# Side-chain swaps in a minibinder against a GYD domain-containing protein

The target is a bacterial GYD domain-containing protein.

Target sequence: MGMYVMLTKISPYAVKNLEKLKEIEQHAKRLIEENCPSVRWIMNLVVFGPYDYLDIFEAKDDEEAAKVAMIIRSFGHATTETWPAIYWKDFKGIIEKIKIDYS

Starting binder sequence: DDDDDDDDAEALWRFLLNVLAAKVLARELAAARRAGNNSGGGRRRRRKLRALIRFHLRAARRRIDAVRSPSIRAVMRRMRSRLRRYIARLLQ

In silico complex, binder last:
Amino acid sequence: MGMYVMLTKISPYAVKNLEKLKEIEQHAKRLIEENCPSVRWIMNLVVFGPYDYLDIFEAKDDEEAAKVAMIIRSFGHATTETWPAIYWKDFKGIIEKIKIDYS
Amino acid sequence: DDDDDDDDAEALWRFLLNVLAAKVLARELAAARRAGNNSGGGRRRRRKLRALIRFHLRAARRRIDAVRSPSIRAVMRRMRSRLRRYIARLLQ
């Protein structure tokens, strides 16, 4: 299992028809549930910056996380960036192991 | 009443879409202003974007008025206010 941060930017063309955008987002959710069964949503945010959504999720591996992004992009309404992530507390544990191994 | 809860949820969902649209269009307007296209077409596009941003901000305000729950209305007002401040800074 891995953790991922996904940033989504909605196309200006997609906001011309908000009913269609709503349908697209609902359809994308269903496809993710069907095709990405290990995905667990940790946080779903609307953000006020260069991106529109910030989503944090767990997935089986990089391939499953890529499927999430591909599904969202497949409708042509958005672009995405997906970043593997580690909790700070788990990162701290990795640093401690490195010191032990070298000392 | 179950019908009132469904109406509030639909109004909230539509509100969020209007917020998103205003934000996305403001980002587009900011990019168009940075590009510096002073042709008639460039000026007309920027005017259209401003009008669409205003349209969505007004629509978002109307969605707030349709919500019966005072606590949901309060959250929606805070979101719209934050959106307006963000847009003002972006287009400064």

All structures and binding outcomes here are computed predictions, not experimental findings.

## Design 1

Problem: Is the L20I variant predicted to gain or lose affinity for the target?

Solution: It gains predicted affinity. In the binder's first helix, Leu20 rests against target Ile10 and Asp52. Ile20 keeps Ile10 and reaches target Val46 and Tyr53, so its branching probably fits this largely hydrophobic patch better. This design becomes the parent, the best so far, on which further swaps are made.

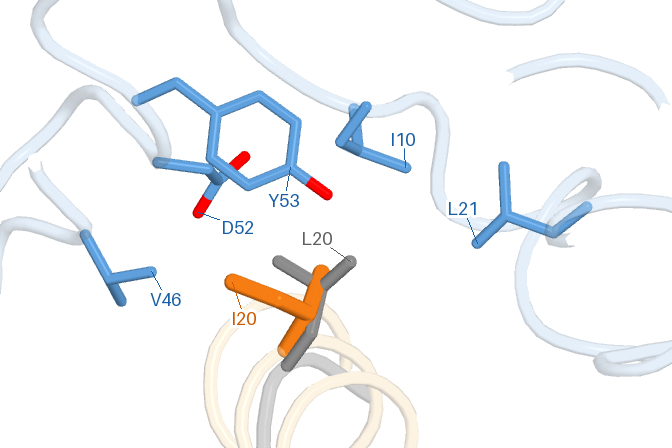
The L20I swap, with the old side chain gray, the new one orange, and target Ile10, Leu21, Val46, Asp52 and Tyr53 blue. In every panel, a dashed line is a polar contact in that particular model; only those that persist from model to model count as bonds in the text.

## Design 2

Problem: Do K23Q and L25Y together strengthen or weaken the modelled complex?

Solution: They strengthen it in the model. Binder Lys23 forms a salt bridge with target Asp52 and hydrogen bonds to the backbone of target Gly49 and Tyr51. Gln23 keeps those backbone bonds, adds one to target Val47 and hydrogen-bonds to Asp52. Its amide, both donor and acceptor, may suit this loop. Binder Tyr25 lies against target Val15, as leucine did. The swaps share the credit, and both enter the parent.

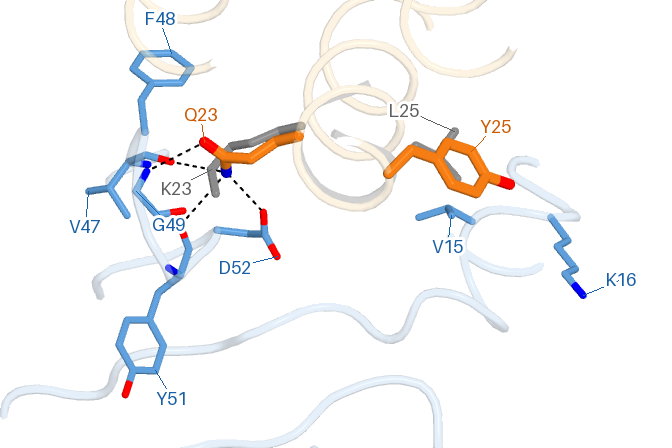
K23Q and L25Y with target Val15, Val47, Phe48, Gly49, Tyr51 and Asp52.

## Design 3

Problem: How is the variant with L17F and E28K expected to bind compared with the parent?

Solution: It is expected to bind more weakly. Binder Leu17 contacts target Leu18 and Leu21, and Phe17 spreads further, to target Val15 and Asn17. Binder residue 28 touches target Pro12 with either charge. The contacts do not explain the loss, though an awkward ring or the charge reversal could contribute.

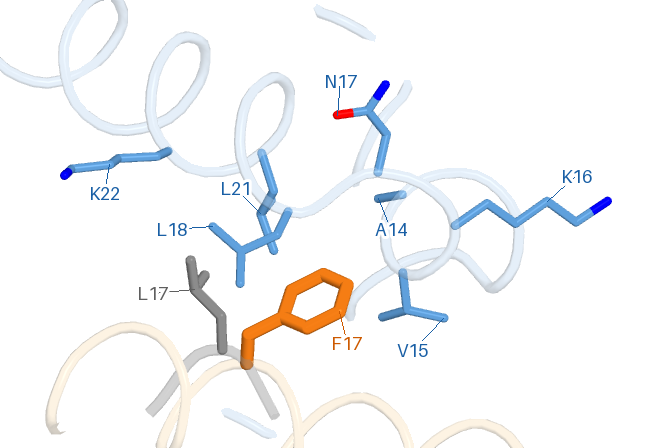
L17F with target Val15, Asn17, Leu18 and Leu21.

## Design 4

Problem: Do W13T, L16T and N18H make predicted binding better?

Solution: Yes, predicted binding goes up. Binder His18 settles against target Leu18, which asparagine only grazed. Binder Thr13 keeps tryptophan's contact with target Lys22, while binder Thr16 nearly gives up leucine's contact with target Val46. The new packing or the reduced bulk may help, but the effects are not separated. All three swaps join the parent.

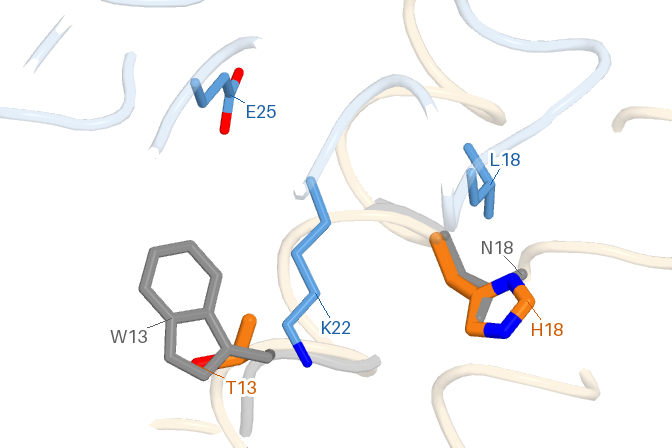
W13T and N18H with target Leu18, Lys22 and Glu25.

## Design 5

Problem: Is computed binding enhanced by L17M with A21L?

Solution: No, computed binding is greatly diminished. Binder Met17 trades target Lys22 for Glu25. Binder Ala21 sits against target Val15, whereas leucine there meets target Leu18 and Leu21. Binder Val24 and Tyr25 also lose Val15, which suggests that extra bulk levers this stretch of helix away.

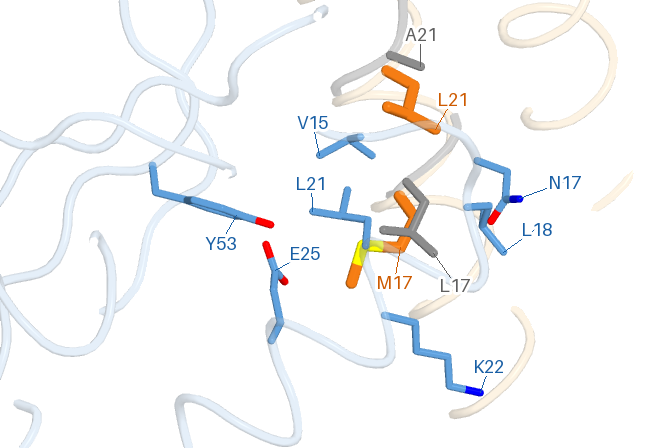
L17M and A21L with target Val15, Leu18, Leu21, Lys22 and Glu25.

## Design 6

Problem: After the I20M swap, does predicted binding go down?

Solution: Yes, it is predicted to go down. Binder Met20 touches target Ile10, Asp52 and Tyr53, just as Ile20 does in the current parent, so the contacts offer no explanation. Isoleucine branches close to the backbone and may fill the site with less flexibility to lose.

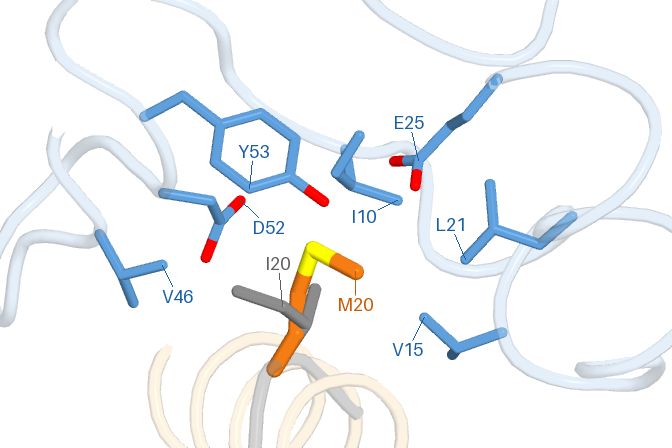
I20M with target Ile10, Asp52 and Tyr53.

## Design 7

Problem: Does the variant with V24L and R27N gain or lose predicted affinity?

Solution: It loses a great deal of predicted affinity. In the parent, Val24 nestles among target Ile10, Pro12 and Val15. Binder Arg27 pairs with target Asp52, lies on Pro50 and bonds to the Gly49 backbone. The variant cannot be placed reliably, so its contacts are unknown. Leucine may crowd the site, and short, neutral asparagine cannot replace a salt bridge.

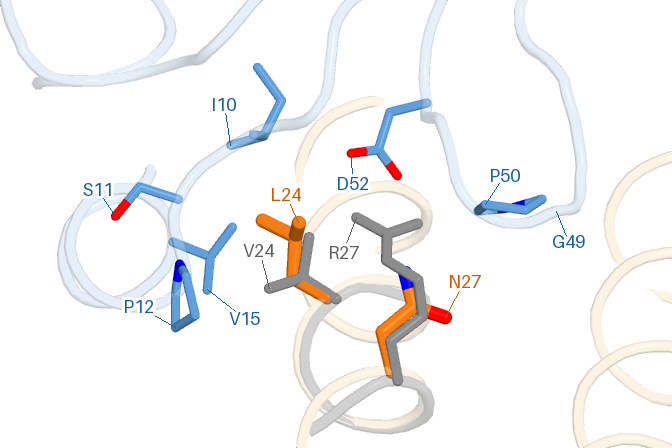
V24L and R27N laid onto the parent's pose, with target Ile10, Pro12, Val15, Gly49, Pro50 and Asp52.

## Design 8

Problem: Do A21Y and Y86M strengthen or weaken the modelled complex?

Solution: They weaken the modelled complex severely, leaving no trustworthy bound arrangement. Tyrosine is probably too large for the space binder Ala21 occupies beside target Val15. In the binder's third helix, Tyr86 covers target Phe48 and Gly49 and bonds to the Gly49 backbone, and methionine has neither its ring nor its hydroxyl. Either swap could be responsible.

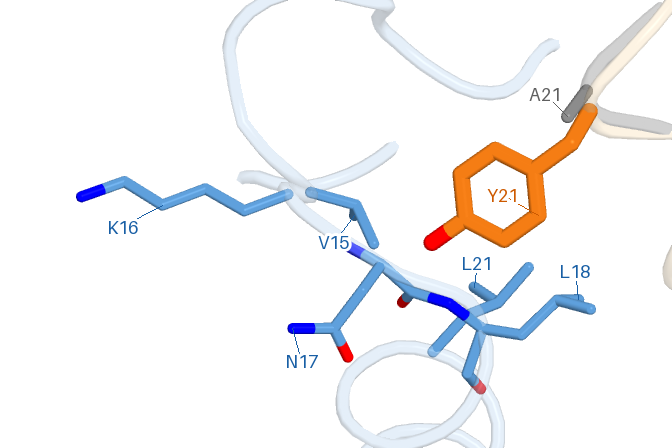
A21Y with target Val15, Leu18 and Leu21.

## Design 9

Problem: How does predicted binding with T13S, A21G and Q23R compare with the parent's?

Solution: The variant is predicted to bind far more weakly. Binder Ser13 and Gly21 only brush their target partners, Lys22 and Val15. Binder Arg23 gains a salt bridge to target Asp52 but lacks glutamine's backbone bonds to target Gly49 and Tyr51. The new charge pair apparently cannot offset the combined losses, and glycine may also loosen the helix.

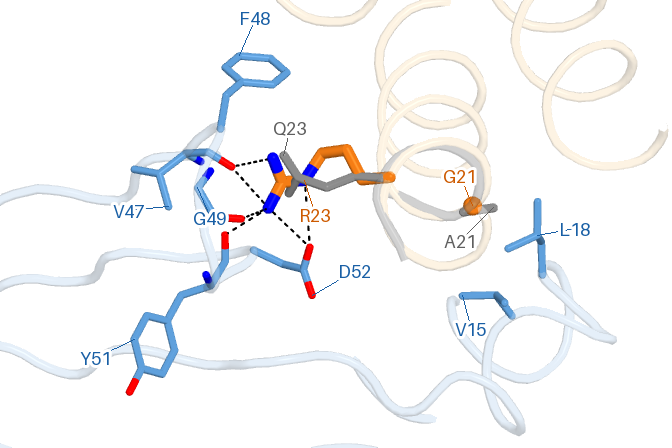
Q23R and A21G with target Val15, Val47, Gly49, Tyr51 and Asp52.

## Design 10

Problem: Does L83A make the binder bind better in the model?

Solution: No, modelled binding stays about the same. Binder Ala83 still reaches target Phe48, so leucine's bulk seems dispensable. Binder Gln23 loses its bonds to target Gly49, Tyr51 and Asp52 without evident cost, a warning against reading too much into individual contacts. The parent keeps Leu83.

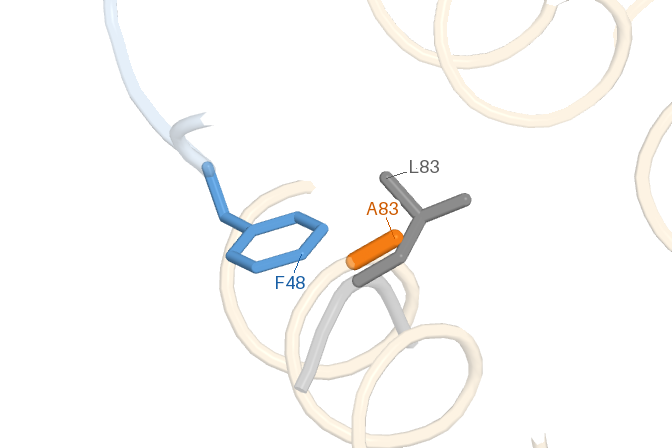
L83A with target Phe48.

## Design 11

Problem: Is predicted binding enhanced by E10A, R14Q and R27E?

Solution: No, predicted binding is sharply diminished. Binder Ala10 gives up the salt bridge to target Lys22, while binder Gln14 removes a positive charge near that lysine. Binder Glu27 loses arginine's bonds to target Gly49 and Asp52 and only skims the loop. Placing an acid near Asp52 is a plausible cause, though it is not tested alone.

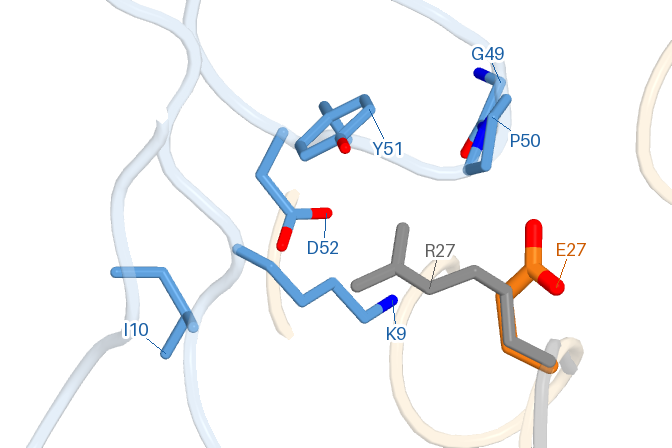
R27E with target Lys9, Gly49, Pro50 and Asp52.

## Design 12

Problem: After E10F and L17V, does computed binding go down?

Solution: Yes, computed binding falls a long way. Binder Phe10 loses the salt bridge to target Lys22 and finds no lasting partner. Binder Val17 keeps target Leu18 and Lys22 but no longer reaches target Leu21, so valine may be too short. Binder Met79 also slips off target Val46.

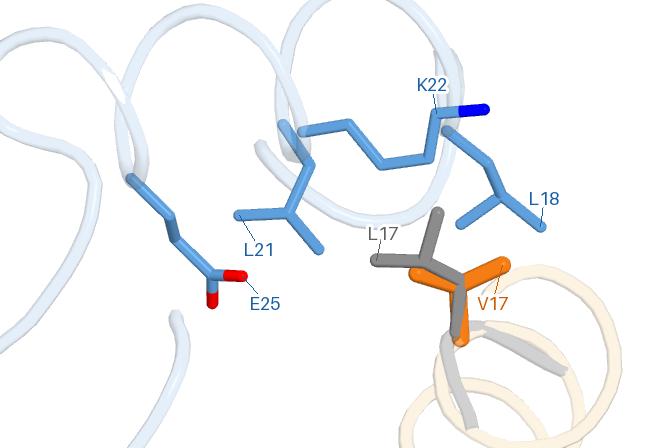
L17V with target Leu18, Leu21, Lys22 and Glu25.

## Design 13

Problem: Is the variant with T13W and I20M expected to gain or lose affinity?

Solution: It is expected to lose affinity heavily. Binder Trp13 touches target Lys22 as threonine does, and binder Met20 adds target Leu21 to its position's existing partners. The drop exceeds that for I20M alone in design 6, suggesting that tryptophan adds a cost here, although the contacts do not show why.

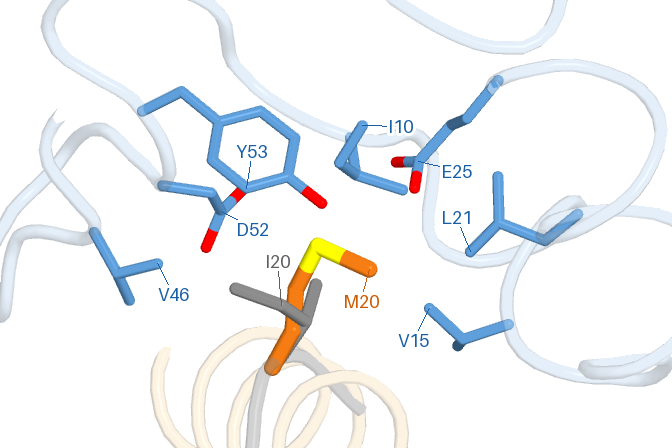
I20M with target Ile10, Leu21, Asp52 and Tyr53.

## Design 14

Problem: Do T16I, I20L and R27T strengthen or weaken the predicted complex?

Solution: They greatly weaken the predicted complex, and its geometry becomes uncertain. Binder Ile16 adds bulk where threonine hardly meets target Val46, and I20L undoes the favorable swap of design 1. Binder Thr27 cannot form arginine's salt bridge with target Asp52. Several costs may be adding up.

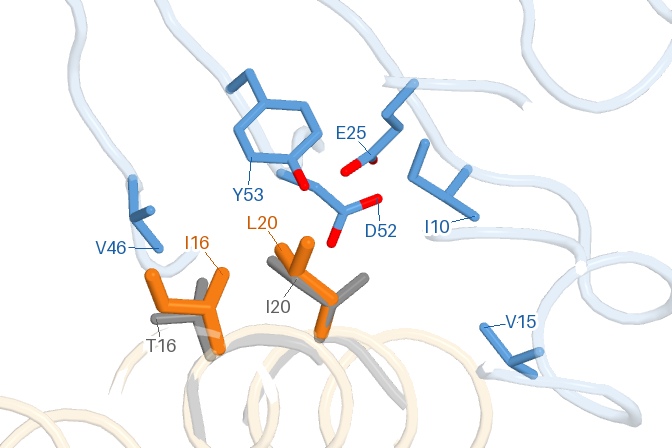
I20L and T16I laid onto the parent's pose, with target Ile10, Val46, Asp52 and Tyr53.

## Design 15

Problem: How is the R82N variant predicted to bind compared with the parent?

Solution: It is predicted to bind about as well. Arginine and asparagine at this third-helix position both lean on target Phe48, so neither length nor positive charge appears essential. The parent keeps Arg82.

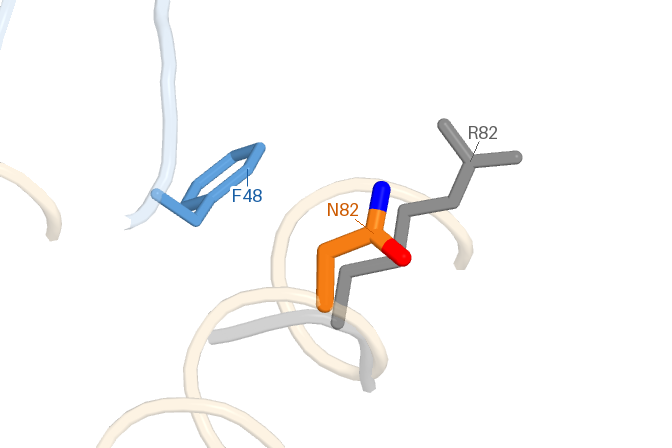
R82N with target Phe48.

## Design 16

Problem: Does E10K make modelled binding better?

Solution: No, modelled binding stays about level. Binder Glu10 forms a salt bridge with target Lys22, whereas Lys10 has no stable target contact. The bridge seems to be worth little, perhaps because water competes for both charges. The parent keeps Glu10.

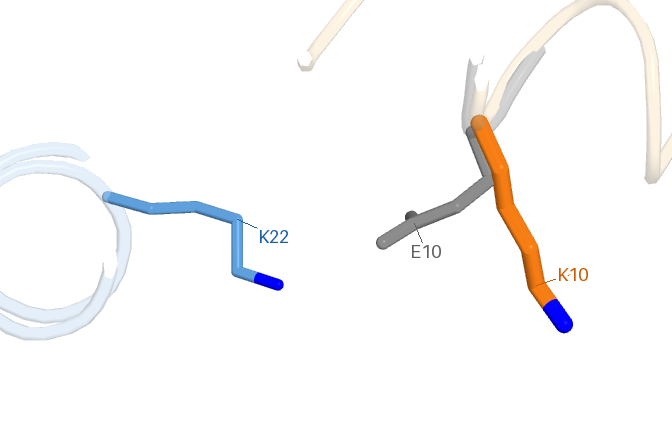
E10K with target Lys22.

## Design 17

Problem: Is predicted binding enhanced by A21L with Y86F?

Solution: No, predicted binding is diminished. As in design 5, leucine at binder position 21 meets target Leu18 and Leu21, while binder Val24 and Tyr25 leave target Val15. Binder Phe86 keeps its ring on target Phe48 and Gly49 but loses the backbone hydrogen bond. Either loss may outweigh the packing gained elsewhere.

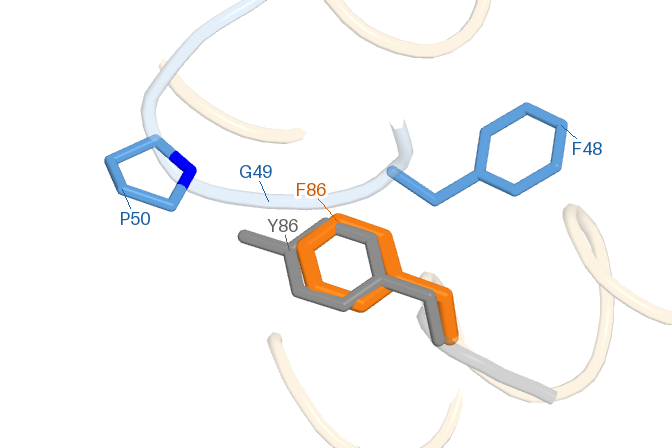
Y86F with target Phe48, Gly49 and Pro50.

## Design 18

Problem: After E10Y, H56K and L83I, is binding expected to go down?

Solution: Yes, it is expected to fall steeply. Binder Tyr10 loses the bridge to target Lys22, Lys56 in the binder's second helix remains peripheral, and binder Ile83 still meets target Phe48. Binder Leu17 and Met79 lose target Lys22 and Val46, respectively. Given designs 10 and 16, these changes hardly explain so large a drop. Altered packing within the binder is one possibility.

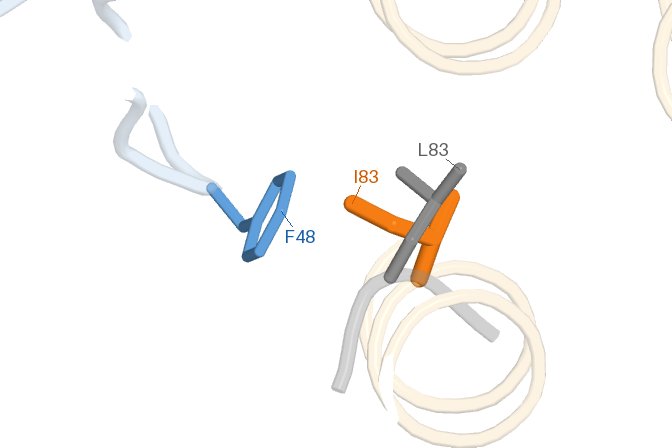
L83I with target Phe48.

## Design 19

Problem: Does the variant with L17Y, M79I and R82M gain or lose predicted affinity?

Solution: It loses predicted affinity. Binder Tyr17 keeps leucine's partners and adds a hydrogen bond to target Glu25, and binder Met82 stays on target Phe48. However, binder Ile79 abandons target Val46 and only grazes Phe48, while binder Gln23 loses its backbone bond to target Tyr51. The added bond may not repay a poorer overall fit.

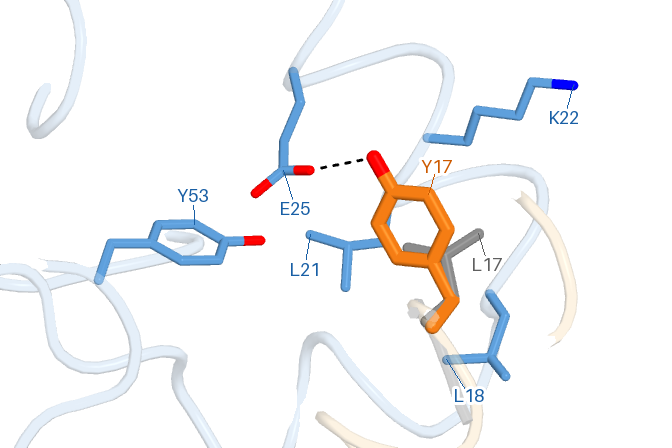
L17Y with target Leu18, Leu21, Lys22 and Glu25.

## What this target wants

The best overall is design 4, which carries W13T, L16T, N18H, L20I, K23Q and L25Y. It is predicted to bind far better than the starting binder, with a confidently modelled interface.

Final binder sequence: DDDDDDDDAEALTRFTLHVIAAQVYARELAAARRAGNNSGGGRRRRRKLRALIRFHLRAARRRIDAVRSPSIRAVMRRMRSRLRRYIARLLQ

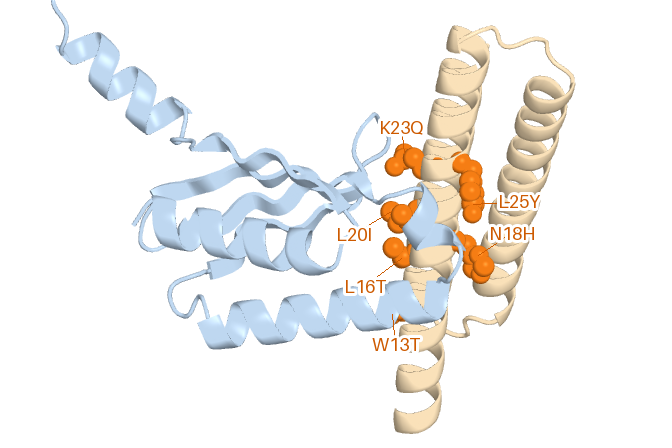
The final complex, with the target pale blue, the binder pale orange and the side chains that differ from the start as orange spheres.

The predictions favor a first helix with closely fitted hydrophobic side chains. The clearest case is binder Ile20 against target Ile10 and Tyr53, where single swaps rank isoleucine above leucine and methionine. Combined swaps suggest keeping binder Leu17 against target Leu18 and Leu21, and compact Ala21 and Val24 against target Val15. Binder Thr13, Thr16 and His18 are favored as a group.

Along the target stretch from Val47 to Asp52, the predictions favor side chains that hydrogen-bond to the backbone and complement the aspartate. Binder Gln23, introduced with Tyr25, and Arg27 do both. From the binder's third helix, Tyr86 adds a backbone bond and covers target Phe48, while Met79 meets target Val46. Binder positions 10, 82 and 83 each tolerate the single swap tried.

The predictions disfavor designs with bulky residues or glycine at binder position 21, substitutes for Leu17 or Tyr86, or short or acidic replacements for Arg27, although all of this evidence comes from combined swaps. Added contacts alone do not ensure better predicted binding.